A phenylalanine on a helix, with a second phenylalanine right beside it, marks this site on the DUF2293 domain-containing protein from Hyphomicrobiales. The pair offers a greasy surface next to a stretch rich in aspartates. The binder is a nanobody, and every structure and outcome described here is computed, with nothing measured.

Target sequence: MTTKRQQAIAKALTSTIPRVPYFDAEAIRGAAGSRRMRDLPPATALWLAAVAYIRHAHTDYDTLLDDGYGRDAARFFVVDAINDVLDRWGATRRLEPDATDEGDDLASGRIDDDQE

Starting nanobody: ELQLVESGGGLVQAGGSLTVSCAASGRISGINDIGWSRQAPGKERELVAGIYSDGKLKYADTVKGRFTISRDNAKNTLYLQMNSLKPEDTAMYYCAAPAKDPWGTSTLYWGQGTQVTVSG

Folding the sequences together gives this model.
Amino acid sequence: MTTKRQQAIAKALTSTIPRVPYFDAEAIRGAAGSRRMRDLPPATALWLAAVAYIRHAHTDYDTLLDDGYGRDAARFFVVDAINDVLDRWGATRRLEPDATDEGDDLASGRIDDDQE
Amino acid sequence: ELQLVESGGGLVQAGGSLTVSCAASGRISGINDIGWSRQAPGKERELVAGIYSDGKLKYADTVKGRFTISRDNAKNTLYLQMNSLKPEDTAMYYCAAPAKDPWGTSTLYWGQGTQVTVSG
């Protein structure tokens, strides 16, 4: 049996992105349960981790950064791609265009975008 | 498939105004999240202004209040009106938009850019 927090994150994952593939779900649960997200409500941590994971694993975001786009430009141009993935996963919410970068910064710490 | 062509760049004095345009060809429907970025020598390509698929606007802090982004859906054309231009606005201006490729995958398309040079 996992911790109460881990159980709450898993429940949030199933309710928020019920059709997420197994290996994507493993990565997202791990990021949401990280120490840097421990002060967030479990559902909030899950959502921010899911968005950050999709951005890095399922969009051109990292390629845009490698091509010389700044972070704000790269984030802007992948919003629809993120929402397409969320739709395929049956998501109950969407990434809002005016969402702040603060939550993304917390989640991005799990998915390192420092590319050397 | 989707092609984007920027135009309207040029040389302008500080304090002046200029409008750049981005015409889409090869596809008429389905342009979502479309925007302008710019790149000065030695710098990364930064977002200037964008229009999200729901119509909300985004501006870089450095251009807010001076630049206005708009689109003409009938002409499938994106515009950037630049007022109160400063030498630091000198850059190559690019438009870009994600669109679905024939396999249904969202791919970012971009144009060749149009140069804006602000002197003075």

Numbering runs sequentially along each chain and follows no antibody scheme. At the start, the binder's framework residue Leu47 lies against those phenylalanines, Phe76 and Phe77. Its CDR1 loop meets the target's Asp80, CDR2 reaches Pro97, and CDR3 spans from Leu64 to Asp84. Each step makes one or more swaps in the parent, the best design so far.

Does D33N favour binding or disfavour it? It is predicted to favour it, and this design becomes the parent. In CDR1, Asp33 rests against the target's Phe76 and Asp80, putting like charges close together. Asn33 is similar in size but neutral, stays on Phe76 and hydrogen-bonds to its backbone. That bond or relief from repulsion may explain the gain in this parent.

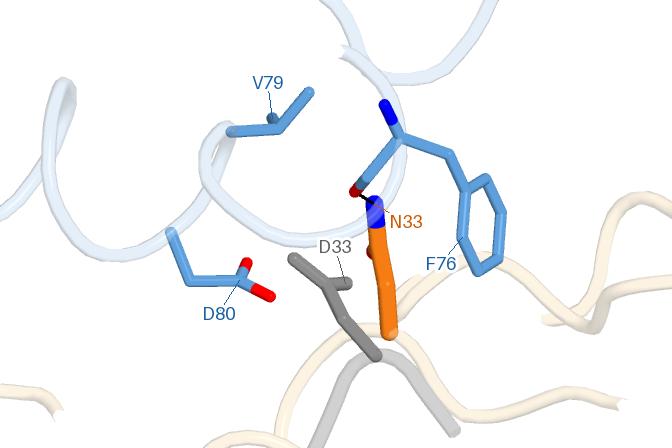
D33N is shown with the old side chain in gray, the new one in orange, and the target's Phe76, Val79 and Asp80 in blue. The close-ups each come from a single predicted structure, whose polar contacts are dashed; a bond that most other predictions lack is treated as absent in the text.

Would you say N32Y hurts or helps binding? It does neither in the prediction, so the parent stays. Asn32 in CDR1 leans on the target's Asp80, and Tyr32 does the same, its larger ring finding no new partner.

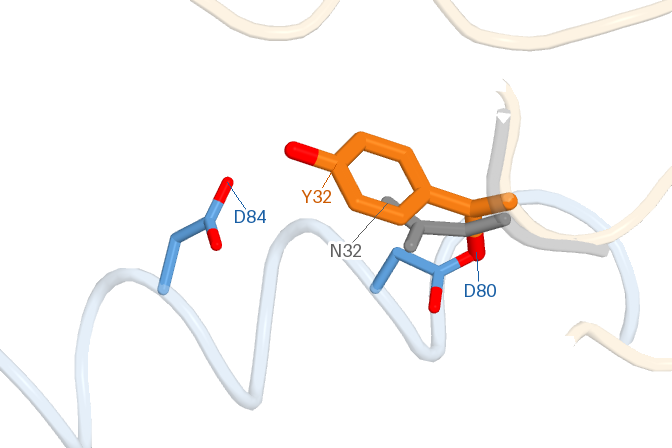
N32Y is shown beside the target's Asp80 and Asp84.

What does Y52T do to affinity for the target? It leaves predicted affinity about where it was, and is not kept. Tyr52 in CDR2 touches the target's Phe76 and Pro97 and hydrogen-bonds to the proline's backbone. The shorter Thr52 only rests on Pro97, which suggests that the other contacts are dispensable.

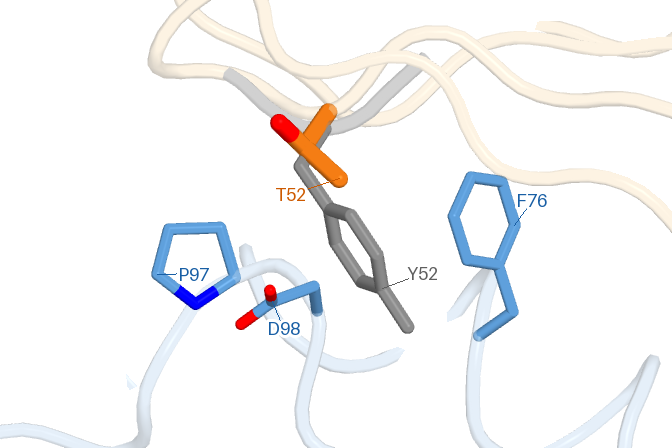
Y52T appears with the target's Phe76, Pro97 and Asp98.

Does L108M make this nanobody a better binder? No, it is computed to be much the same, and leucine stays. Leu108 in CDR3 sits on a hydrophobic patch formed by the target's Leu64, Tyr69 and Phe77. Methionine, similarly greasy, holds Leu64 and Phe77 but lets go of Tyr69.

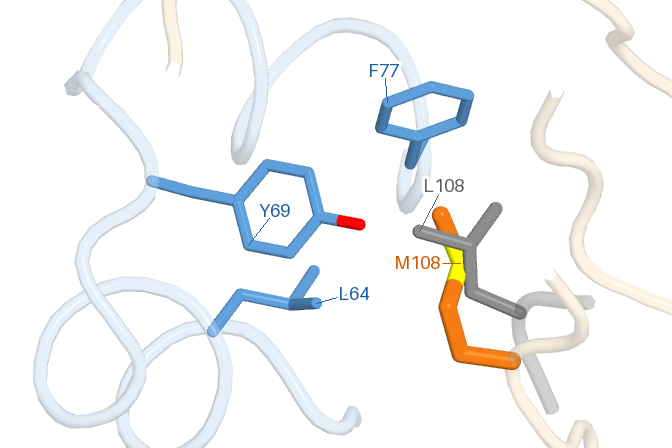
L108M is drawn against the target's Leu64, Tyr69 and Phe77.

Is binding favoured or disfavoured by N32G/L108F? It is favoured in the prediction, and both swaps enter the parent. Without a side chain, Gly32 only grazes the target's Asp80, and the binder's Asn33 loses a backbone hydrogen bond to that residue. Phe108 covers the same target patch as leucine did. Its ring may suit those aromatic neighbours, or glycine may let CDR1 relax, but the swaps arrive together and neither can claim the credit.

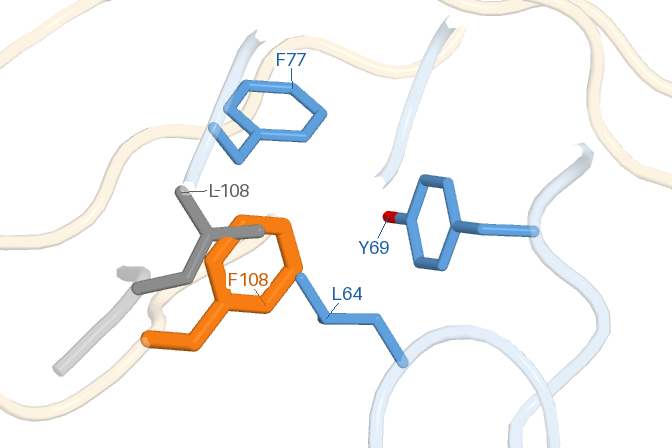
L108F is shown among the target's Leu64, Tyr69 and Phe77.

Does N33D, restoring the original residue, hurt or help? Neither, by the computed result, and Asn33 stays. Asp33 again brings its charge near the target's Asp80, but now lies against Phe76, Phe77, Val79 and Asp80 and bonds to the backbone of the last two. These contacts may offset the repulsion. Asparagine's earlier advantage seems to depend on the surrounding sequence.

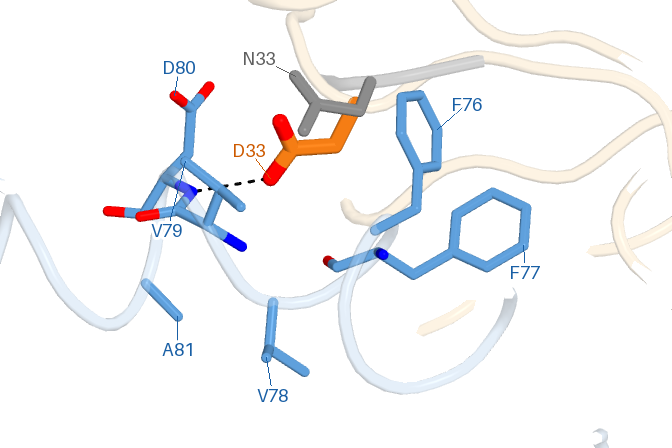
N33D appears along the target's stretch from Phe76 to Ala81.

What happens to affinity with S106W? Predicted affinity rises, and the swap is carried forward. Ser106 in CDR3 scarcely reaches the target's Asp60. Trp106 instead lies across the target's Asp80, Ala81 and Asp84 and hydrogen-bonds to Asp84, while the binder's Asn33 regains its backbone bond to Asp80. Tryptophan probably suits this acidic helix because it combines a broad face with a hydrogen-bond donor.

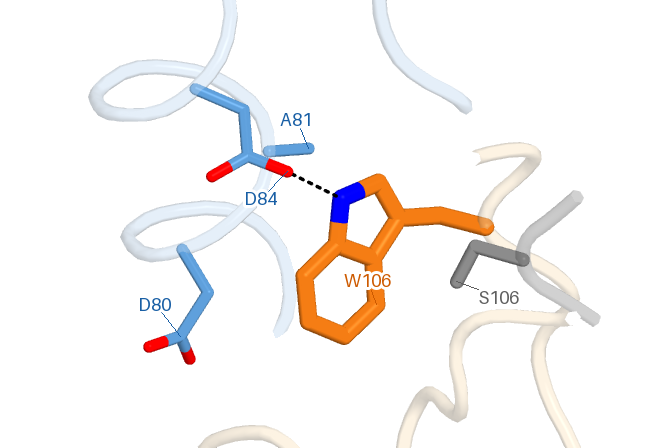
S106W is shown with the target's Asp80, Ala81 and Asp84.

Is the nanobody a better binder with G35L? No, it is predicted to be a far worse one, and glycine stays. Gly35 in CDR1 just brushes the target's Phe76 and Phe77, whereas Leu35 presses on both. Although that looks attractive, as does a new salt bridge from the binder's Lys56 to the target's Glu96, the rings probably need the room that glycine leaves.

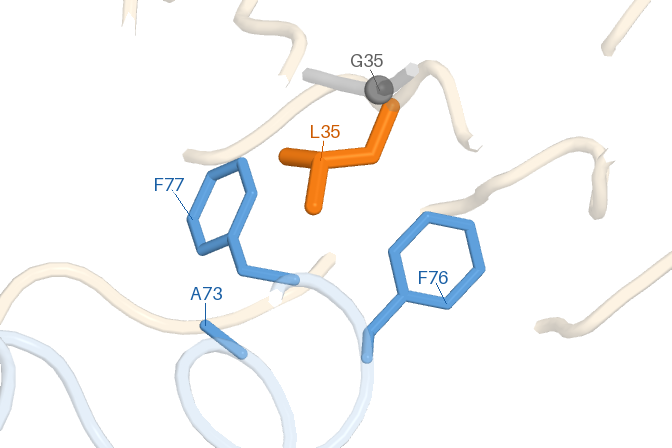
G35L is drawn beside the target's Ala73, Phe76 and Phe77.

Does Y52F favour binding or disfavour it? Neither, it seems from the prediction, so tyrosine remains. Removing the hydroxyl breaks the hydrogen bond to the backbone of the target's Pro97, while the ring still meets Phe76 and Pro97. As with threonine, that bond appears to be worth little.

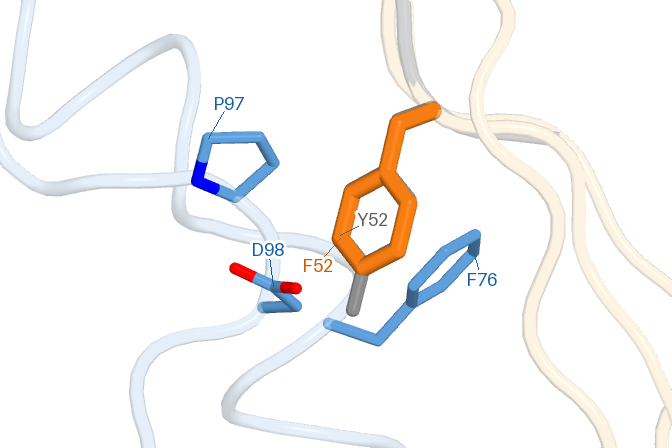
Y52F is shown near the target's Phe76, Pro97 and Asp98.

Would you expect G50R/A96W to hurt or help? It hurts predicted binding badly and is dropped. In the parent, Gly50 in CDR2 skims the target's Phe76, and Ala96 in CDR3 sits against Phe77. The variant cannot be placed reliably on the target, so its contacts are unknown. Crowding around the rings is plausible, though either swap or both could be responsible.

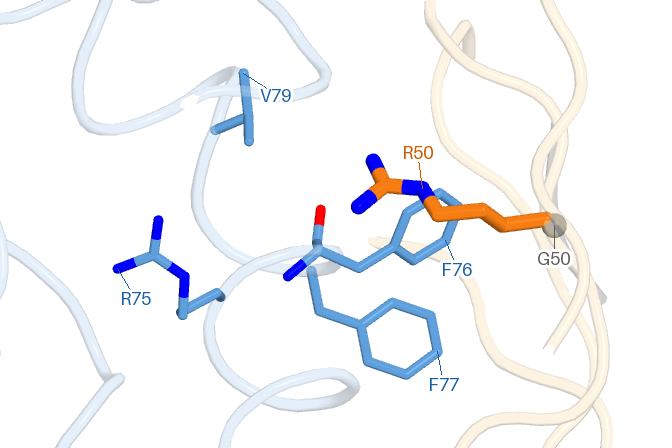
G50R is shown with the variant laid onto the parent's pose, near the target's Arg75, Phe76, Phe77 and Val79.

It is a basic question, but what does N33Y do to affinity? It sharply reduces the expected affinity, and the parent stands. Asn33 rests on the target's Phe76, while Tyr33 also presses on Phe77 and Asp80 and bonds to the backbone from Phe76 through Val79. The binder's Lys58 loses touch with Phe76. The added contacts do not explain the loss, but the ring may be too bulky here.

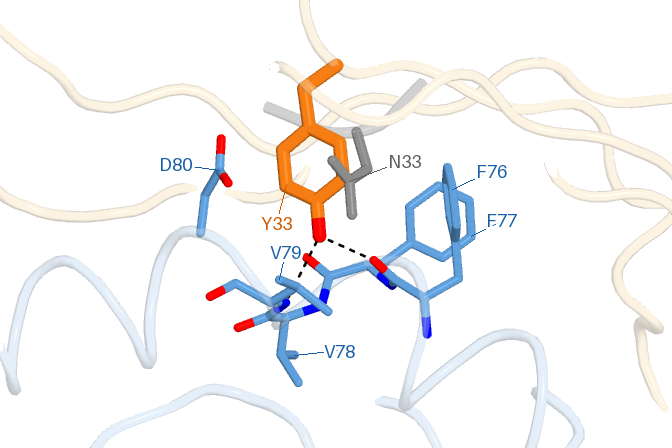
N33Y appears along the target's residues from Phe76 to Asp80.

Does W106K make a better binder? No, the modelled binding is worse, and tryptophan stays. Lys106 forms a salt bridge with the target's Asp84 but gives up the broad contact across Asp80, Ala81 and Asp84. Meanwhile the binder's Lys100 loses its own bridge to Asp84, its Pro98 leaves Phe77, and its Asn33 loses the bond to Asp80. The new charge seems merely to replace an existing pairing while sacrificing coverage.

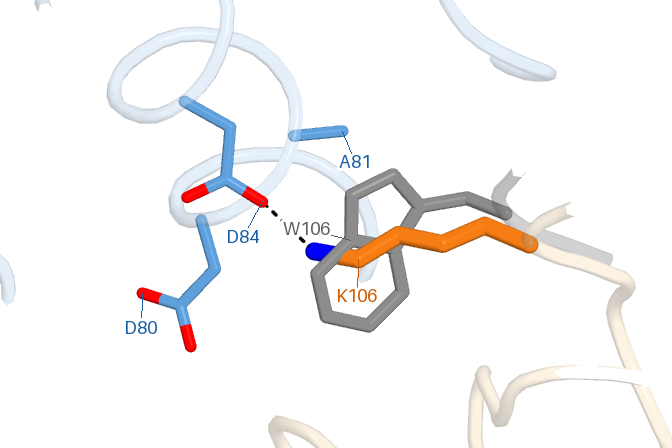
W106K is drawn with the target's Asp80, Ala81 and Asp84.

Is N33R favourable or unfavourable for binding? It is strongly unfavourable in the prediction and is discarded. Arg33 keeps asparagine's contacts, reaches the target's Phe77, Val79 and Pro97, and forms a salt bridge with Asp80. Those contacts alone would suggest a gain. As with tyrosine, the likelier reading is that fitting in so large a side chain costs more than it returns.

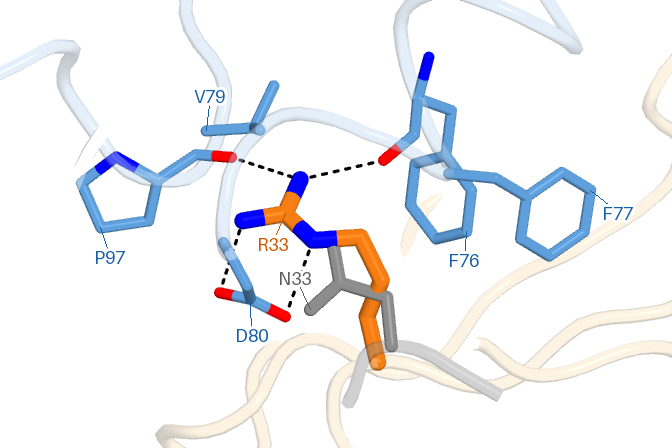
N33R is shown among the target's Phe76, Phe77, Val79, Asp80 and Pro97.

Can you say whether F108T hurts or helps? Predicted binding is about the same, and Phe108 stays. Thr108 loses the target's Tyr69 but keeps Leu64 and Phe77 and adds hydrogen bonding to Asp60. The binder's Ser37 now touches the target's Tyr69, and its Trp110 touches Leu64, so neighbours and polar bonds may make up for the missing ring.

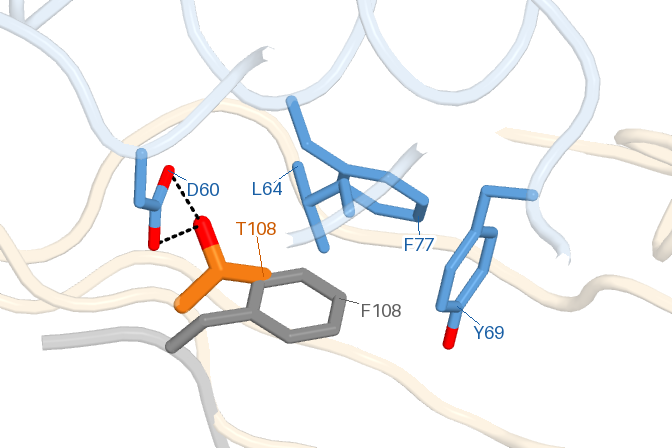
F108T appears beside the target's Asp60, Leu64, Tyr69 and Phe77.

What does G35Y do to affinity? It greatly reduces computed affinity, so glycine is retained. Where Gly35 lightly meets the target's Phe76 and Phe77, Tyr35 lies on Phe77 and Asp60 and hydrogen-bonds to Asp60, and the whole nanobody sits differently. Together with the leucine result, this suggests that the parent's arrangement has no space for bulk here.

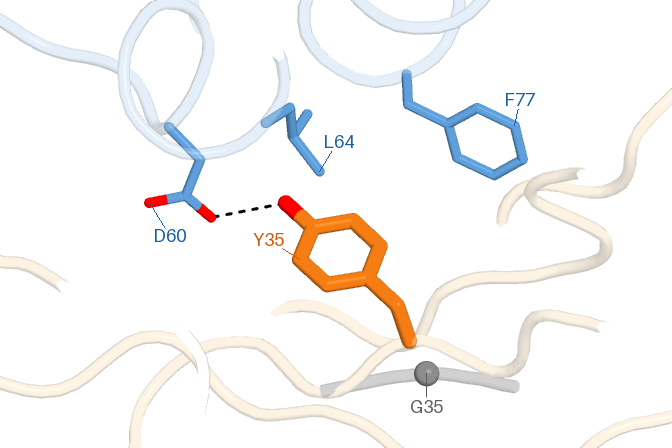
G35Y is shown with the parent laid onto the new pose, beside the target's Asp60, Leu64 and Phe77.

Does N33E make this a better binder? No, it is predicted to be about equal, and the parent is unchanged. Compared with asparagine, Glu33 spreads beyond the target's Phe76 onto Phe77, Val79 and Asp80, bonding to the backbone of the last two. As with aspartate, these contacts may balance the like charge near Asp80.

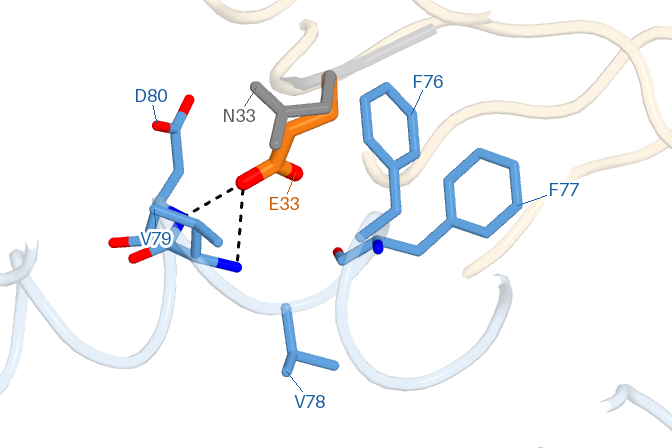
N33E is drawn along the target's stretch from Phe76 to Asp80.

The best design overall carries N32G/D33N/S106W/L108F. It is predicted to bind far better than the starting nanobody, and its interface is modelled with confidence.

Final nanobody: ELQLVESGGGLVQAGGSLTVSCAASGRISGIGNIGWSRQAPGKERELVAGIYSDGKLKYADTVKGRFTISRDNAKNTLYLQMNSLKPEDTAMYYCAAPAKDPWGTWTFYWGQGTQVTVSG

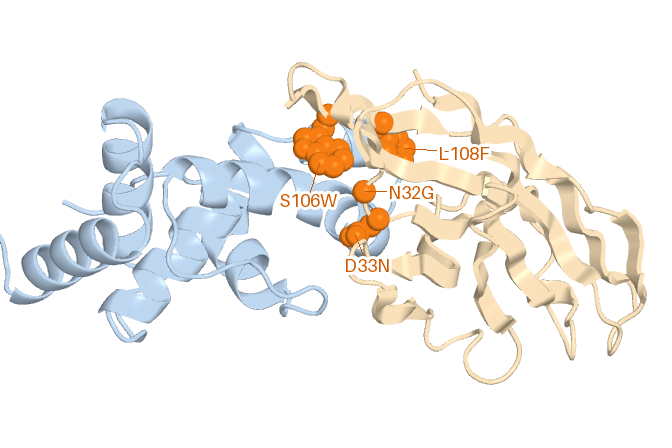
The whole final complex is shown with the target in pale blue, the binder in pale orange, and the side chains that differ from the start as orange spheres.

The predictions favour a binder that surrounds the target's Phe76 and Phe77 without crowding them. The binder's Leu47, Tyr52 and Lys58 lie against Phe76, and its Ala96, Pro98 and Phe108 against Phe77, while framework Glu44 and Arg45 hold the target's loop from Gly68 to Gly70. On the acidic stretch, the favoured choice is a broad, hydrogen-bonding tryptophan at binder position 106, alongside Ser53 bonding to the target's Asp80 and Lys100 pairing with Asp84. Binder position 33 suits a modest polar side chain: asparagine does well, and the acids match it in later parents.

Binder positions 32, 52 and 108 appear more forgiving. What the predictions advise against is bulk in place of Gly35, tyrosine or arginine at 33, and the combination G50R/A96W. Nor do they reward adding positive charge simply because the site is acidic, since both Arg33 and Lys106 make salt bridges and still lower predicted affinity.